# A minibinder against an EthD family reductase

Our target is an EthD family reductase from Mycobacteriales: MSASALLLAYVQPTSPADEPEFNRWYDEVHIPQLIERVPGVRGARRYHVADAQFAGAPAPANSYLTVYEIDSENIADTVAEINTAMSDGSLELTTTLDGEVSPPVMHVFQPA

We start from this 64-residue minibinder: MNKILEAMPLPPEKKEQVRKLIEEAKRKGMTREEFRQGLVEILKDYGFPWAVFIFAANFEKLTQ

Co-folded model of the target and the binder:
Amino acid sequence: MSASALLLAYVQPTSPADEPEFNRWYDEVHIPQLIERVPGVRGARRYHVADAQFAGAPAPANSYLTVYEIDSENIADTVAEINTAMSDGSLELTTTLDGEVSPPVMHVFQPA
Amino acid sequence: MNKILEAMPLPPEKKEQVRKLIEEAKRKGMTREEFRQGLVEILKDYGFPWAVFIFAANFEKLTQ
């Protein structure tokens, strides 16, 4: 079953010391809360930058990627609801997500 | 100058509004919830959802 869209979120923990809590929060709190809060977000899968890279490739500023699957009849409405959920106080906050050196980068992709 | 505020991909006028909110929060002793509500008012027409989340999460650092 193919997704209606993907939300790609490149993110960074605030420090190596914060990385374990960043991963715990993301896996155990953030993704579950977002799926529950926004019905069009069907699931998510997290990735970390690999050691295997093309020779000479610059290191990414954000070493984590979350791929959210969006399954909804109106992608724009789902994107707006994600925006609301992130700002309305309904999601548990974390201080382990970097906002000063490598803040989150996000884009929504739809089938070509 | 706060590094989080400078790094966030916000227009200059939004950054100035958030800066003023931070100074007001320090002066008045706002709660985190009051600060978050102020952030929403400033950023409600700007579609970067992490901005409110990150500023609210770092409330104590920003206002201490």

The site runs mostly along the target's N83 to M106, from a helix through a long loop to a strand. The binder lays W50, F53 and I54 on a hydrophobic patch that includes the target's M86, L93, L97 and P104. On one flank, binder R36 meets target S87; on another, binder K61 meets target E100. Everything we say about structure and binding comes from computation, with nothing measured.

## Helices 3 and 4 and the target's long loop

We begin with R36->F/A57->I. Binder R36 hydrogen-bonds to the backbone of target S87 and rests on D88 and G89, while A57 touches target L93. The effect on binding is a probable impairment, and a large one. F36 lies on G89 and L93 without the hydrogen bond, I57 meets L97, and helix 1 loses contacts with target G99 and E100. The binder may have shifted, through either mutation. We keep the starting design as the current lead.

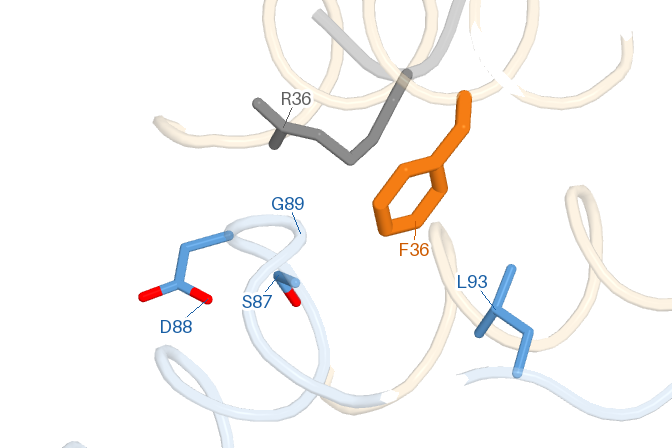
R36->F, with the old side chain in gray, the new one in orange, and target S87, D88, G89 and L93 in blue. In every panel, a dashed line is a polar contact in that particular model; the discussion ignores those that don't recur across predictions.

Next comes V52->Y/F53->Y. V52 sits on target S87, and F53 among W25, M86, E92, L93 and L97. The predicted binding verdict: worsened. Y53 hydrogen-bonds to target H30 but leaves E92 and L97, Y52 spreads to G89 and L93, and binder R36 loses its hydrogen bond. The extra bulk may displace contacts worth more than those it adds.

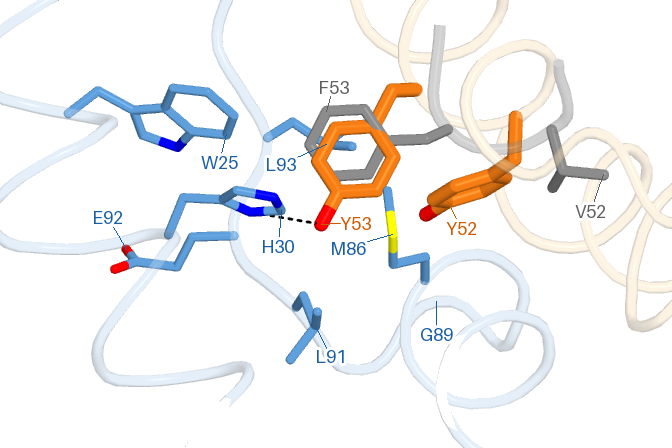
F53->Y and V52->Y, with target W25, H30, M86, G89, L91, E92 and L93.

A7->M/K61->N changes both sides of target E100, which A7 touches and K61 holds in a salt bridge. When the pair enters the current lead, predicted binding declines. M7 still touches E100, but the shorter, neutral N61 finds no lasting partner. The lost charge pair is a plausible cause, although M7 may contribute.

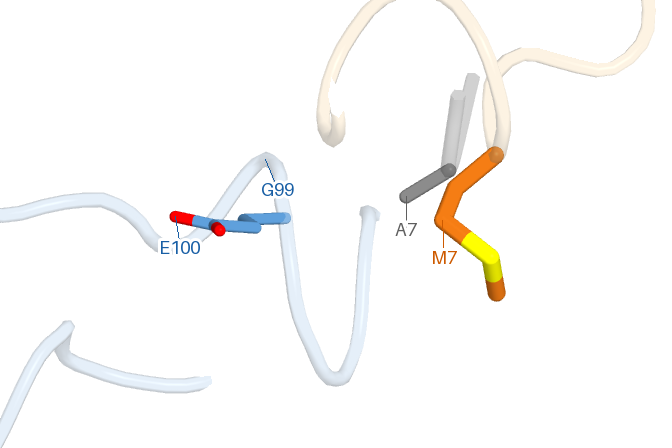
A7->M, with target G99 and E100.

Now we take A57->R alone, replacing the methyl group that touches target L93. This change greatly decreases predicted affinity. The variant has no reliably modelled placement, so we cannot read its contacts. A long, charged side chain may simply not fit here.

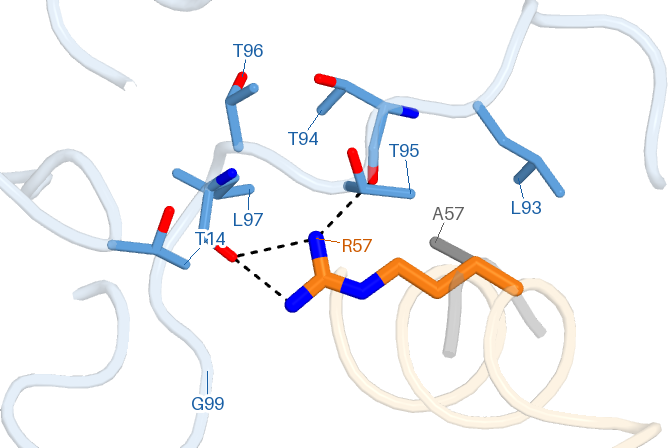
A57->R, with target T14, L93, T94, T95, T96, L97 and G99.

A57->L puts a hydrophobic side chain at that same contact with L93. The binder is expected to end up binding much worse, and again its position is uncertain. With arginine, leucine and the earlier isoleucine variant all faring badly, size is the likely problem.

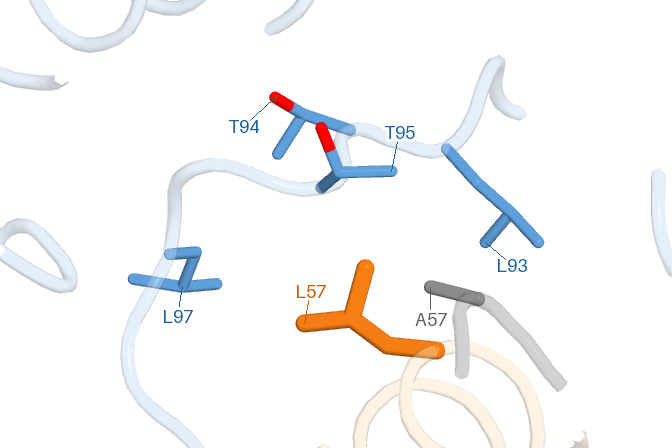
A57->L, with target L93, T94, T95 and L97.

## The binder's loop and the surrounding contacts

G47->N adds a side chain in the loop before helix 4, where glycine has no steady contact with the target. This variant is predicted to be the stronger binder. N47 settles against target N83, and binder W50 gains W25, though I4 leaves G99. A small polar group probably suits this polar edge of the site. We carry N47 forward in the current lead.

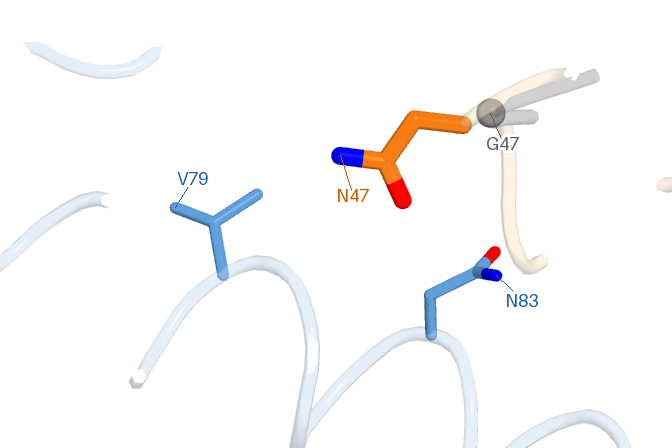
G47->N, with target V79 and N83.

R36->L/K61->S replaces the arginine bonded to target S87 and the lysine paired with E100. We get a probable impairment of binding, by a wide margin. L36 keeps only G89, S61 has no stable contact, and binder V40 and A57 lose S87 and L93. Removing polar anchors from both flanks may loosen the whole interface.

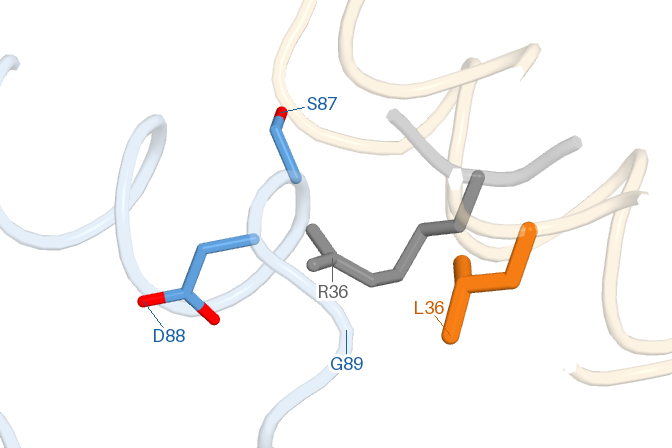
R36->L, with target S87, D88 and G89.

In F53->Y/K61->E, we alter the ring on target W25, M86, E92 and L93, and reverse the charge facing E100. The computed verdict on binding: worsened. Y53 hydrogen-bonds to the backbone of E92 and T94, while E61 has no steady contact. Repulsion from E100 could outweigh the new bonds, but this round cannot separate the mutations.

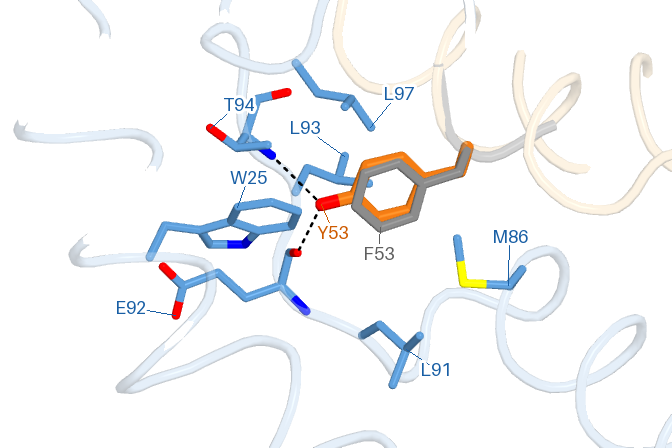
F53->Y, with target W25, M86, L91, E92, L93, T94 and L97.

R36->K/F53->K puts lysine at both the S87 backbone contact and the aromatic contact around M86 and L93. With these in the current lead, modelled binding declines sharply. No trustworthy pose emerges. Burying a charge in the hydrophobic patch is probably costly, and lysine may also be a poor substitute for arginine's broad hydrogen-bonding group.

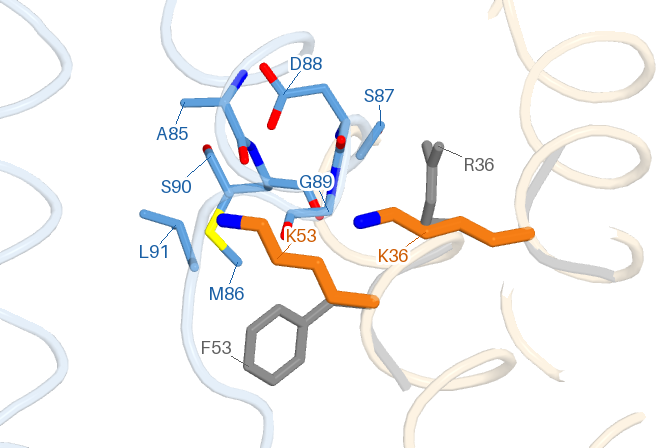
F53->K and R36->K laid onto the earlier design's pose, with target A85, M86, S87, D88, G89, S90 and L91.

Back in the loop, we try F48->N/P49->A. F48 only grazes target N83, P104 and M106, and P49 rests on N83, M86 and M106. The change increases predicted affinity. N48 stays marginal, while A49 keeps M106 and hydrogen-bonds to N83 through its backbone. Unlike proline, alanine has a backbone NH to donate, which may explain the gain, though N48 could share the credit. Both join the current lead.

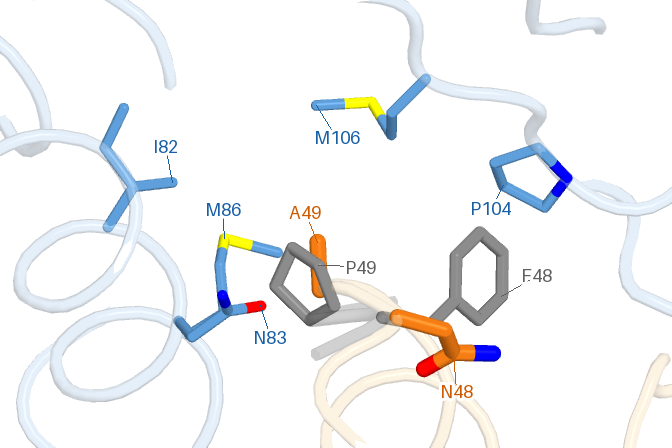
P49->A and F48->N, with target I82, N83, M86, P104 and M106.

R36->N/W50->Y shortens the residue bonded to target S87 and changes the ring on H30, M86, L97, P104 and M106. The binder ends up binding worse in the prediction. Y50 keeps much the same neighbors and hydrogen-bonds to H30, but N36 no longer holds the target, and binder A49 leaves M106. Lost reach at position 36 is one likely reason.

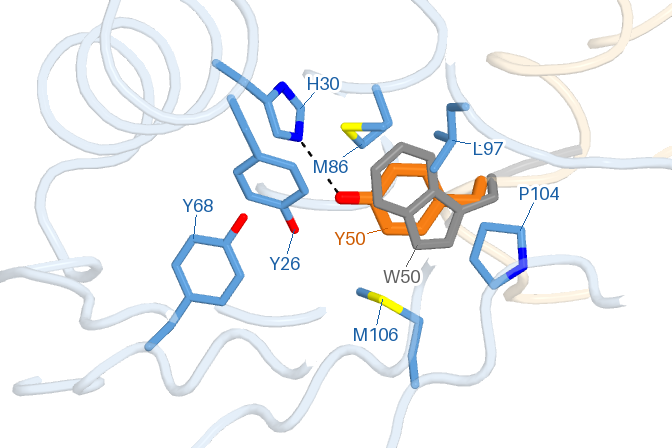
W50->Y, with target Y26, H30, Y68, M86, L97, P104 and M106.

A49->P/V52->A restores proline where the backbone bonds to target N83, and trims the valine on S87. This variant is computed to be by far the weaker binder. P49 touches N83, M86 and M106 without the hydrogen bond, A52 stays on S87, and binder N47 loses N83. That supports a role for the backbone bond, although the smaller A52 may also cost something.

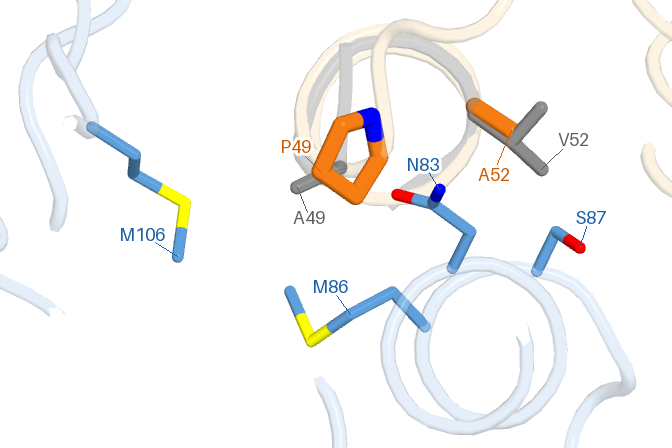
A49->P and V52->A, with target N83, M86, S87 and M106.

## The N-terminal end and the target's E100 to M106

A7->Y enlarges a helix 1 residue that touches target E100 and P103. For binding, it is a probable impairment. Y7 keeps E100 but loses P103, so the ring seems to fit less well than a methyl group. That is also consistent with the earlier methionine variant.

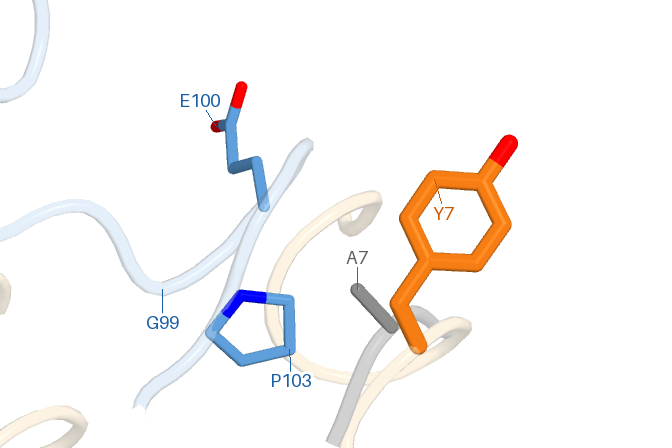
A7->Y, with target G99, E100 and P103.

One turn away, I4->F replaces another residue lying against target E100. The predicted binding verdict: greatly worsened. F4 still touches E100, and the binder's loop even adds contacts with N83. The contacts do not explain this result.

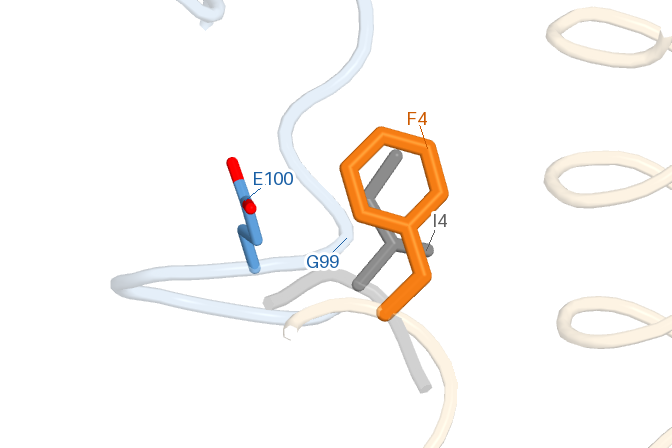
I4->F, with target G99 and E100.

M1->D/W50->F pairs the N-terminal residue, which has no steady target contact, with the tryptophan on H30, M86, L97, P104 and M106. When we introduce both, expected binding improves. D1 remains off the target, and F50 touches only P104 and M106, so added contact is not the reason. The smaller ring might seat more easily, or aspartate might stabilize the start of helix 1. We cannot tell which, and both go into the current lead.

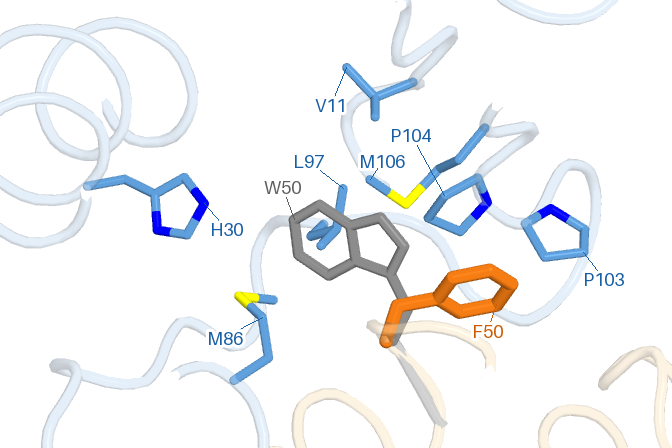
W50->F, with target V11, H30, M86, L97, P103, P104 and M106.

K61->L changes only the lysine in the salt bridge with target E100. The mutation decreases the binder's computed affinity. L61 makes no lasting contact. This isolates position 61 and, together with the asparagine, serine and glutamate variants, suggests that the positive charge matters.

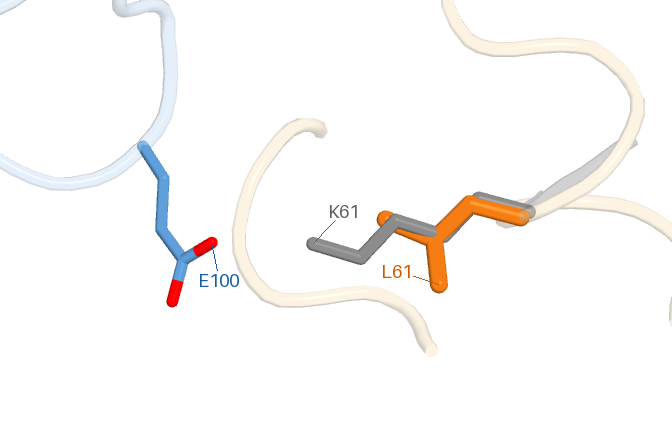
K61->L, with target E100.

## Around the target's N83 and S87

Consider R36->Q/N47->L. In the current lead, R36 bonds to the backbone of target S87, and N47 now bonds to the backbone of N83. The binder is predicted to end up binding much worse. Q36 preserves the S87 bond but leaves D88 and G89, while L47 touches N83 without bonding. New contacts from binder N48 and F50 do not compensate. Arginine's charge and reach near D88 may matter, as may the amide at 47.

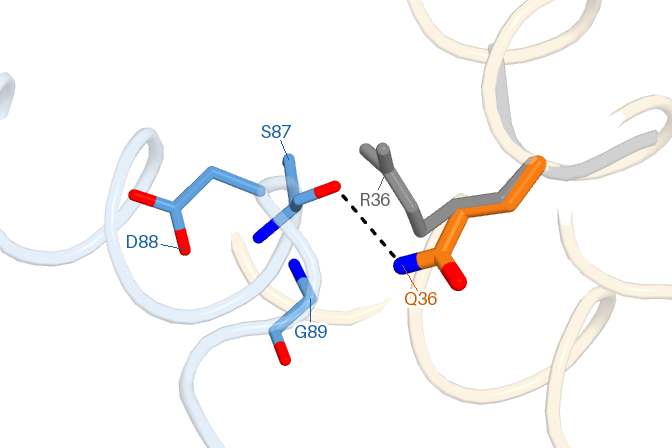
R36->Q, with target S87, D88 and G89.

N47->T/N48->H replaces the asparagine bonded to target N83 and its neighbor, which just brushes N83 and M106. The prediction makes this much the weaker binder. T47 touches N83 without the hydrogen bond, and H48 has no steady contact. As with leucine, losing the asparagine's bond may be responsible, though histidine could also disturb the loop.

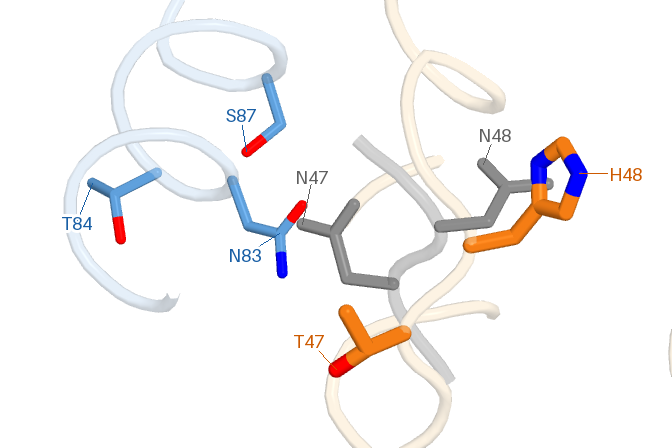
N47->T and N48->H, with target N83, T84 and S87.

## What this target wants

The best design carries M1->D/G47->N/F48->N/P49->A/W50->F. It is predicted to bind far better than the starting design, with a confidently modelled interface.

Its sequence is: DNKILEAMPLPPEKKEQVRKLIEEAKRKGMTREEFRQGLVEILKDYNNAFAVFIFAANFEKLTQ

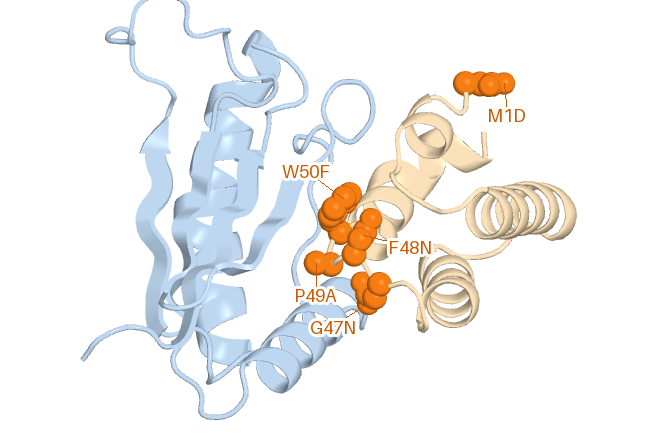
The whole final complex, with the target in pale blue, the binder in pale orange, and side chains that differ from the start as orange spheres.

The predictions favor a hydrophobic center: binder F53 on target W25, M86, L93 and L97, I54 on L97 and P104, and F50 on P104 and M106. Beside it, they favor a loop that hydrogen-bonds to target N83, with asparagine at 47 and alanine at 49, next to N48. On the flanks they favor long, positive side chains, with K61 paired to target E100 and R36 lying along S87, D88 and G89. The evidence for K61 is more direct, since R36 is only ever changed alongside another residue.

The predictions argue against enlarging binder A57 or A7, putting an aromatic ring at position 4, or removing the positive charge at 61. From paired mutations, and so less firmly, they also disfavor lysine or tyrosine at 53 and proline at 49. Overall, they favor compact side chains where the fit looks tight, and well-placed polar partners around the hydrophobic patch.